The starting design is a 74-residue minibinder against L-dopachrome isomerase from Parthenolecanium corni. It rests on the target through its first helix, its fourth strand and its C-terminal loop. None of these binders has been made or assayed, so structures and outcomes alike are predictions.

Target sequence: MPRFQLQTNVSESKITPEFLKSTVQVVADMLGRSKEQVSVHVQGDQKICIGDTDGLSGIATLKSFGPHSDKDNKKYSIAICGHLNKTLGIPPNRVKIHFMAVTPSEIGTNNTTLHYILGGKD

Starting binder: SSKYPPRVVFDPAAGYTEEQKRIFRRRARIASDVLEMPIVMRVTKEKLSVYELVDGKEMFLFSIPMDKIDVNRP

Predicted starting complex, target first:
Amino acid sequence: MPRFQLQTNVSESKITPEFLKSTVQVVADMLGRSKEQVSVHVQGDQKICIGDTDGLSGIATLKSFGPHSDKDNKKYSIAICGHLNKTLGIPPNRVKIHFMAVTPSEIGTNNTTLHYILGGKD
Amino acid sequence: SSKYPPRVVFDPAAGYTEEQKRIFRRRARIASDVLEMPIVMRVTKEKLSVYELVDGKEMFLFSIPMDKIDVNRP
């Protein structure tokens, strides 16, 4: 179940339903997943400084069950940066993406993990 | 009882006992509650695979090699 989260100083008025749906589709296509599995959350009007500059920027996280190779993450970076540039005008060098490939071991609940719940050995 | 009743499908060729199958079904019920979704768990000799059920379709989430799974722990 992929989750894409973006914080940006782009105006909230540009974060339209059409942008959200197109972002769902880009994330689904790049991961080879159906759009029904993807969630997208975007916050506009954020205060962002990268170093000492405040130009148009995006700080993003892509959380999904992994693993993903460096080659895979490069493909995702190209797709996300291209989409954000085309739709929001964010320069690619001001997009920062954290790729978080999760496993059942990274899901904790009830003093244990989903890996242990599924019968996983330690 | 689970709010998200799972479905567990065993590969007949894998030869799991009825007790092992009962254990996997319990794990699936707990896992579906943890994930907050209806799931399908497919259990073969080689791997345990988990799918989300979305509008009656199985959407792959992850798999775990069976050599990482204790098939007998209650």
């Amino acid at each position: 179940m992929p989750r894409f989260q973006l914080q940006t100083n782009v105006s909230e008025s540009k974060i339209t339903p059409e942008f959200l749906k197109s972002t769902v589709q880009v994330v689904a296509d790049m991961l080879g997943r159906s759009k029904e599995q993807v969630s997208v959350h975007v916050q506009g009007d954020q205060k962002i400084c990268i170093g000492d500059t405040d130009g148009l920027s995006g700080i993003a996280t892509l959380k999904s069950f992994g693993p993903h190779s460096d080659k895979d993450n490069k493909k995702y970076s190209i797709a996300i940066c291209g989409h954000l540039n085309k739709t929001l005008g964010i320069p690619p060098n001001r997009v920062k993406i954290h790729f978080m490939a999760v496993t059942p071991s990274e899901i904790g609940t009830n003093n244990t993990t989903l890996h242990y719940i599924l019968g996983g050995k330690d | 009882s689970s709010k998200y009743p799972p479905r567990v499908v065993f590969d007949p060729a894998a030869g799991y006992t009825e007790e092992q199958k009962r254990i996997f079904r319990r794990r699936a019920r707990i896992a579906s509650d943890v994930l907050e979704m209806p799931i399908v768990m497919r259990v073969t000799k080689e791997k345990l695979s988990v799918y989300e059920l979305v509008d009656g379709k199985e959407m792959f989430l992850f798999s775990i090699p069976m050599d990482k799974i204790d098939v007998n722990r209650p």

On the binder's helix, R27, I30, V34 and L35 cover a mostly nonpolar target surface that includes L114, I117 and L118. On its strand, L61 meets target F65, I64 meets target L118, and F62 spans target F65, P104, L114 and L118. Binder M59 and F60 make backbone hydrogen bonds at a polar edge formed by target R33 and Q37, while the binder's loop runs along target G119 to K121. Each variant mutates the running best, initially this design.

Given R27S and L61Y, the variant is expected to fall short of the running best in binding the target. Serine hydrogen-bonds to the backbone of target I117 but gives up arginine's contact with target G119. Tyrosine keeps target F65 and bonds to the backbone of target V102, yet binder F62 loses target F65. The new bonds may not repay the disturbed packing, and both mutations are dropped.

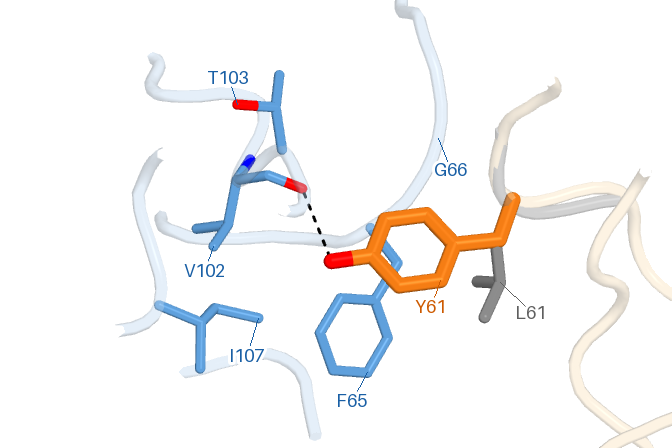
L61Y near target F65, V102 and T103, with the old side chain gray, the new one orange and target residues blue. In every panel, a dashed line is a polar contact in that particular model; a bond that most other predictions lack is treated as absent in the text.

One would expect the M59H variant to bind more tightly than the running best. Methionine lies against target Q37, whereas histidine lies against target R33, and binder E52 now contacts target Q37. A flat ring can sit well along arginine, which may outweigh the loss of two backbone hydrogen bonds. M59H is carried forward.

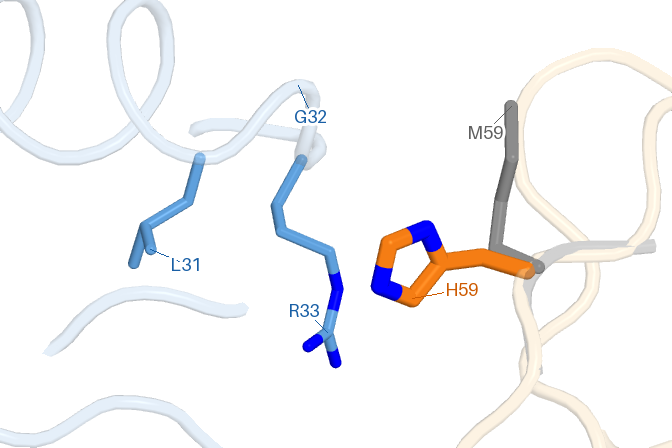
M59H beside target L31, G32 and R33.

Taken alone, I69L may well match the running best in predicted binding. Both isomers touch target G119, which has no side chain and probably cares little where its partner branches. I69 stays.

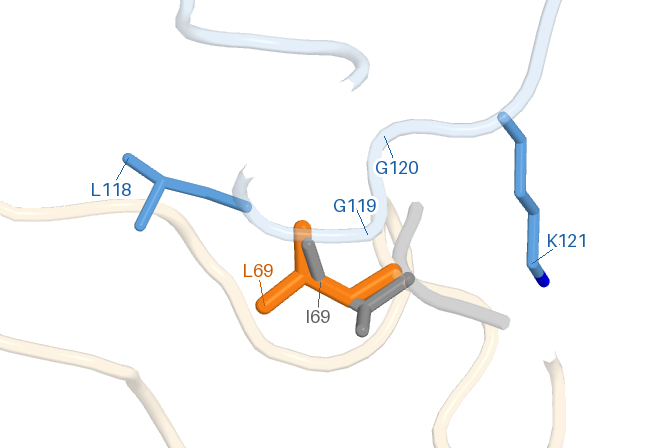
I69L beside target L118 to K121.

Given L61I, the variant is expected to equal the running best in binding. Isoleucine preserves the nonpolar contact with target F65, apparently enough even though binder H59 slips off target R33. L61 stays.

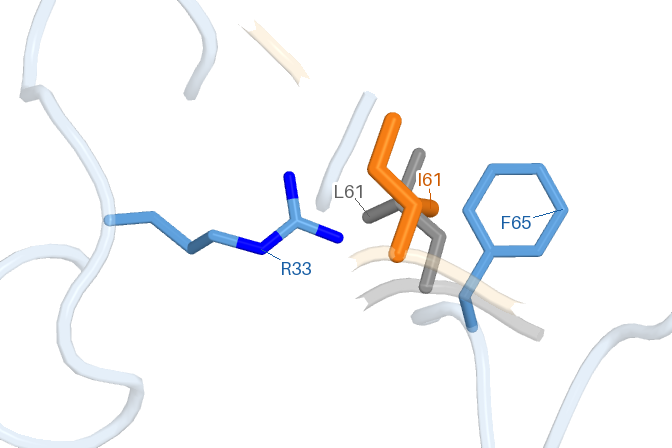
L61I with target R33 and F65.

One would expect the variant with Y16F, K47G, E52D and D67S to bind more tightly than the running best. The shorter acid at 52 retains the salt bridge to target R33 but leaves target Q37. Position 67 bonds to target K121 through its backbone, which serine does as well as aspartate. Positions 16 and 47 make no lasting target contact. Binder R27 gains target I117, but the contacts do not single out a cause. All four mutations are kept.

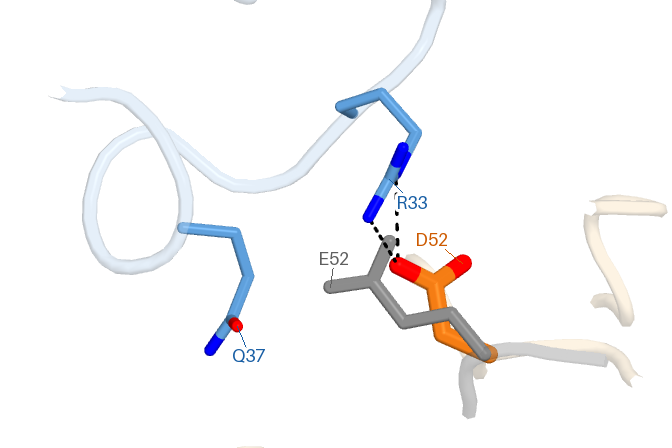
E52D with target R33 and Q37.

Taken together, L35M, L48Q, V54H and L61V may well weaken predicted binding. M35 and V61 keep their predecessors' partners. The other two positions move from marginal to definite contact: Q48 bonds to the backbone of target L118, and H54 meets target G32 and R33. However, binder R27, H59 and F62 lose target I117, R33 and L114 respectively, perhaps at greater cost. The set is discarded.

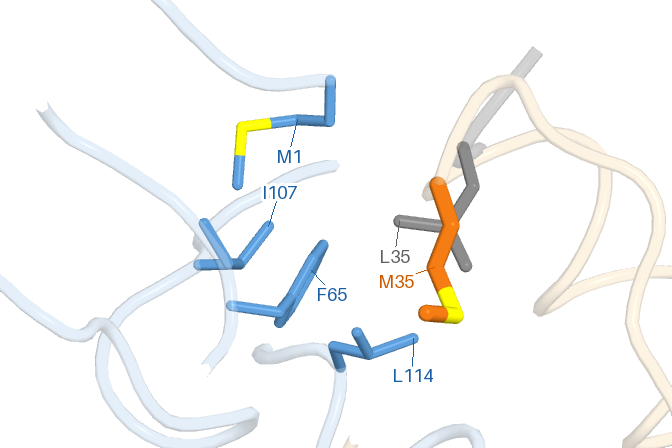
L35M among target M1, F65, I107 and L114.

Given I69L again, now on the updated design, the variant is expected to equal the running best in binding. Leucine simply takes over the contact with target G119, and the mutation is not adopted.

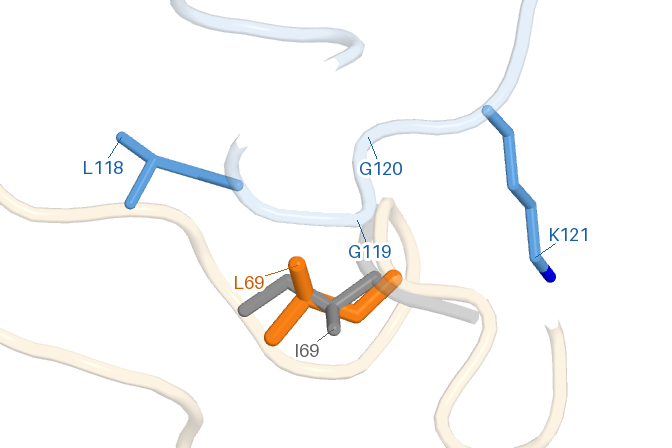
I69L alongside target L118, G119, G120 and K121.

One would expect H59V with V71P to bind more tightly than the running best. Valine only grazes target L31 to R33, but binder L61 now reaches target R33, and the backbone of binder E36 bonds to target Q37. Position 71 has no stable target contact before or after, though proline might stiffen the loop in a useful shape. Either mutation could be responsible, and both go forward.

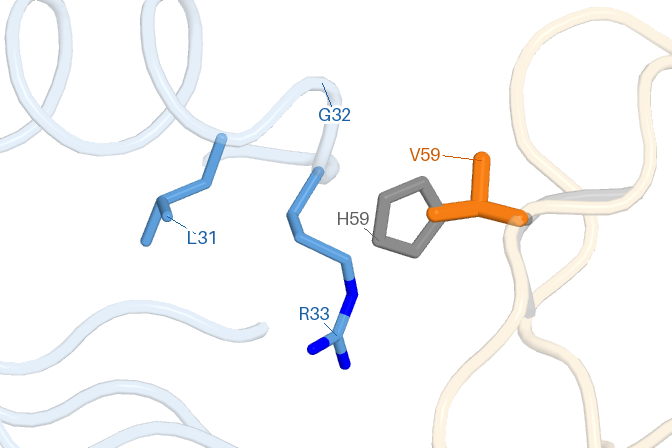
H59V beside target L31, G32 and R33.

As a pair, V59Q and I64V may well lower predicted affinity. Position 59 stays at the fringe. The shorter side chain at 64 loses target P104 and L118 and merely brushes target H115, while binder A31 also loses target L118. Underfilling this hydrophobic patch is a plausible cause, and neither mutation is kept.

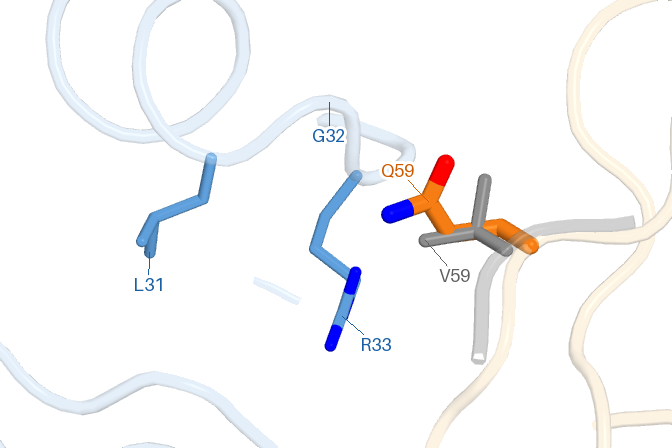
V59Q beside target L31, G32 and R33.

Given E36D and F62H, the variant is expected to fall far short of the running best in binding. The backbone bond from 36 to target Q37 survives. Histidine at 62 still meets target F65 and P104 but loses target L114 and L118. A smaller, polar ring probably suits these leucines poorly, although its effect is not separated from that of E36D. Both are rejected.

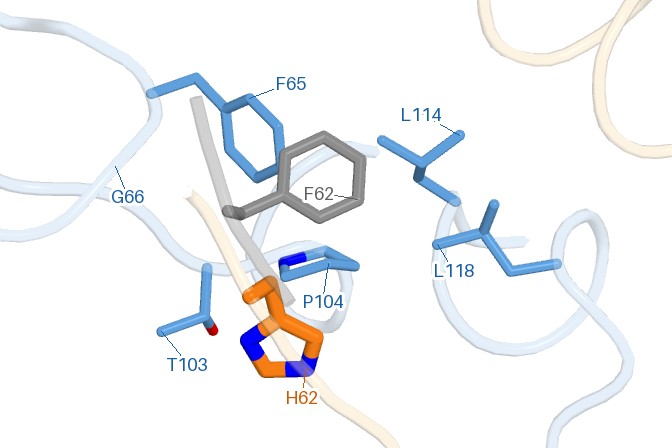
F62H among target F65, P104, L114 and L118.

One would expect L35M with R73G to bind about as tightly as the running best. Methionine covers target F65 and L114 as leucine does. Glycine gives up arginine's hydrogen bonds to the backbone of target Y116 and G120, and binder S67 and I69 lose contacts too. These loop interactions may be worth little, unless methionine compensates. The running best is unchanged.

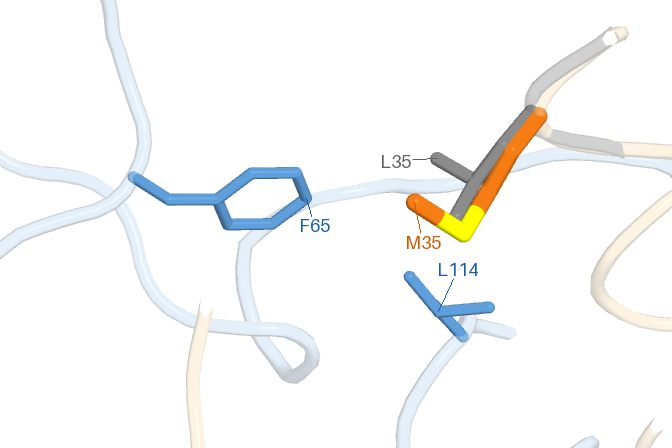
L35M with target F65 and L114.

Together, A31L and L35S may well leave modelled binding weaker than that of the running best. Leucine at 31 adds target L114 to alanine's contact with target L118. Serine at 35, however, abandons target F65 and L114, and binder F62 also loses target L114. A small polar residue likely leaves this greasy surface poorly covered. The pair is dropped.

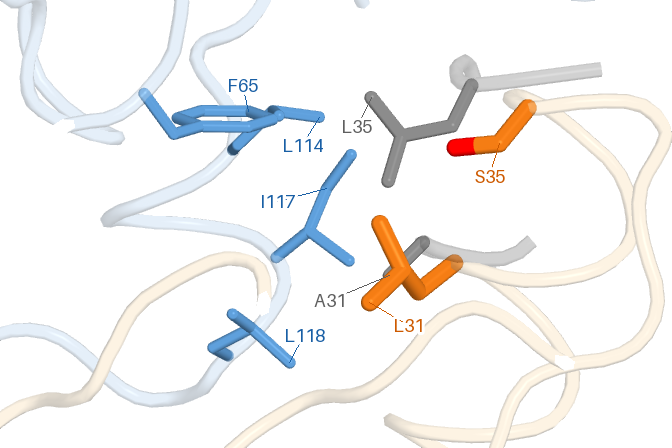
A31L and L35S with target F65, L114, I117 and L118.

Given M37F and R73K, the variant is expected to equal the running best in binding. Phenylalanine rests on target Q37 just as methionine does. Lysine keeps arginine's charge but none of its contacts, again suggesting that they are dispensable. Neither mutation is taken up.

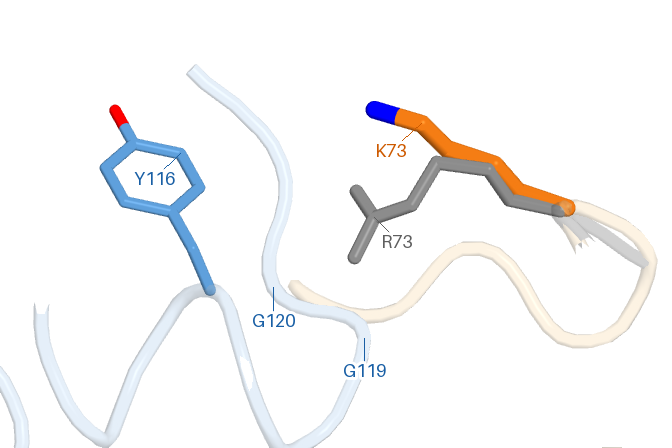
R73K near target Y116, G119 and G120.

One would expect D52E with D55G to bind more tightly than the running best. The restored glutamate holds the salt bridge to target R33 and adds a hydrogen bond to target S34, plausibly through its longer reach. Position 55 remains off the interface, where glycine may ease a turn. Since the reverse mutation at 52 also belongs to an improved variant, glutamate cannot simply be credited. Both mutations are carried forward.

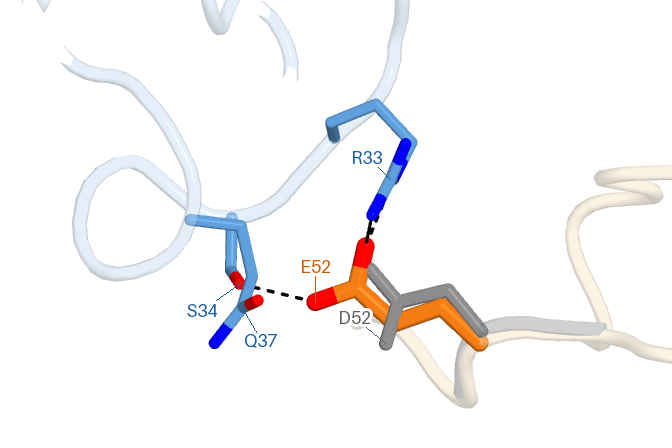
D52E with target R33, S34 and Q37.

Taken alone, the R27P variant is predicted to bind far less tightly than the running best. Arginine stretches across target I117, L118 and G119, while proline reaches only target L118, and binder I69 and R73 lose packing as well. Proline also lacks the amide hydrogen a helix uses, so it may distort the binder. R27 stays.

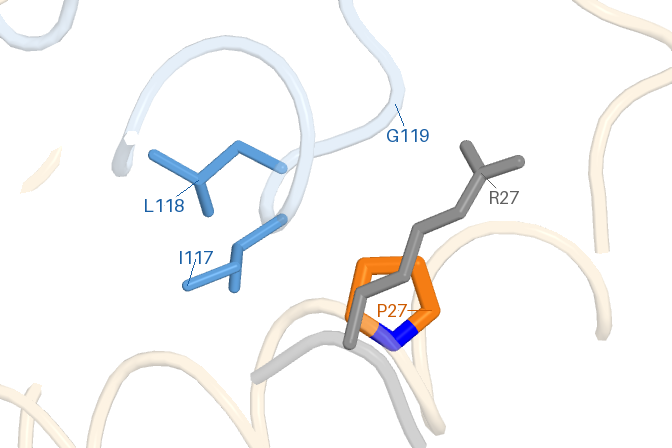
R27P with target I117, L118 and G119.

Given E36Y and R73Y, the variant is expected to fall short of the running best in binding. Y36 keeps the backbone bond to target Q37, and Y73 lets go of target Y116, G119 and G120. The glycine and lysine variants at 73 lose the same contacts without penalty, so the contacts do not explain this result. Both mutations are discarded.

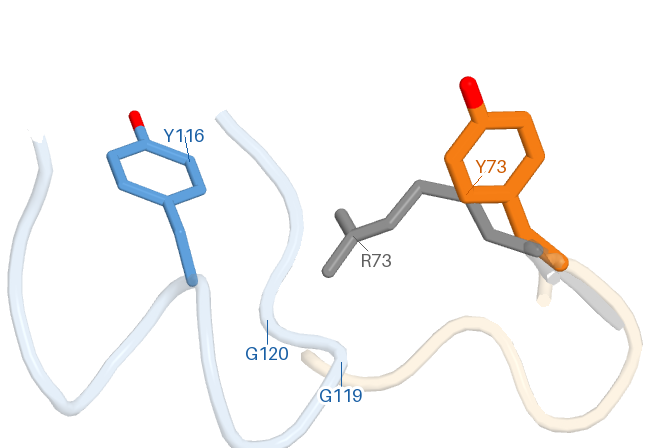
R73Y near target Y116, G119 and G120.

One would expect R27T with A31W to bind far more weakly than the running best. Threonine retains only target L118. Tryptophan adds packing and a hydrogen bond at target L114, but binder F62 loses both target L114 and L118. The bulky ring may crowd F62 off its site, though shortening 27 could also matter. Neither is kept.

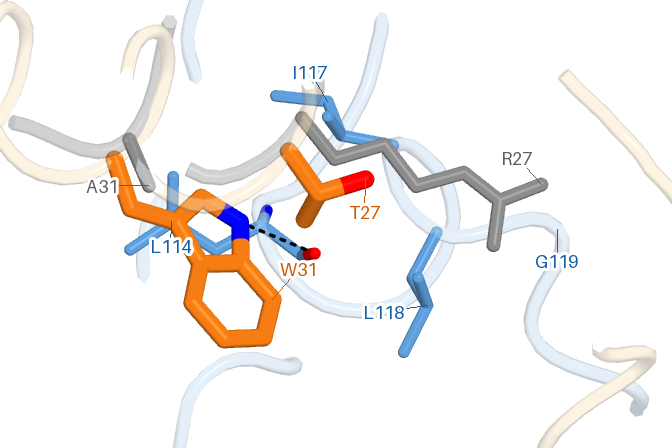
A31W and R27T with target L114, I117, L118 and G119.

The best design overall is the one reached with D52E and D55G, and it is predicted to bind far better than the start. It carries Y16F, K47G, D55G, M59V, D67S and V71P, with position 52 back at glutamate.

Final binder: SSKYPPRVVFDPAAGFTEEQKRIFRRRARIASDVLEMPIVMRVTKEGLSVYELVGGKEVFLFSIPMSKIDPNRP

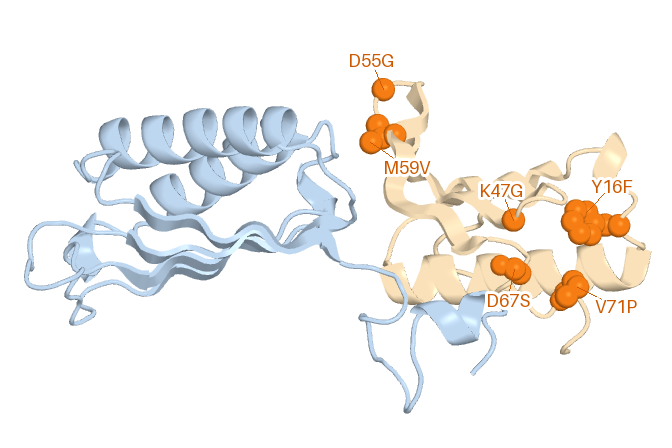
The final complex, with the target pale blue, the binder pale orange and side chains that differ from the start as orange spheres.

The predictions favor a binder that keeps target F65, P104, L114 and L118 covered with well-fitted nonpolar side chains: phenylalanine at 62, isoleucine at 64, leucine or isoleucine at 61, and leucine or methionine at 35. On the helix they favor a small residue at 31 and a long arginine at 27, lying across target I117 to G119. At the polar edge they favor an acid at 52 facing target R33, with histidine or valine rather than methionine at 59. Binder positions 36, 67, 68 and 70 hydrogen-bond through their backbones, and 69 and 73 allow some substitution. Many of these preferences are inferred from combined mutations. The changes to avoid appear to be proline in the contact helix, smaller or polar residues over the hydrophobic patch, and added bulk that wins a contact at the expense of binder F62.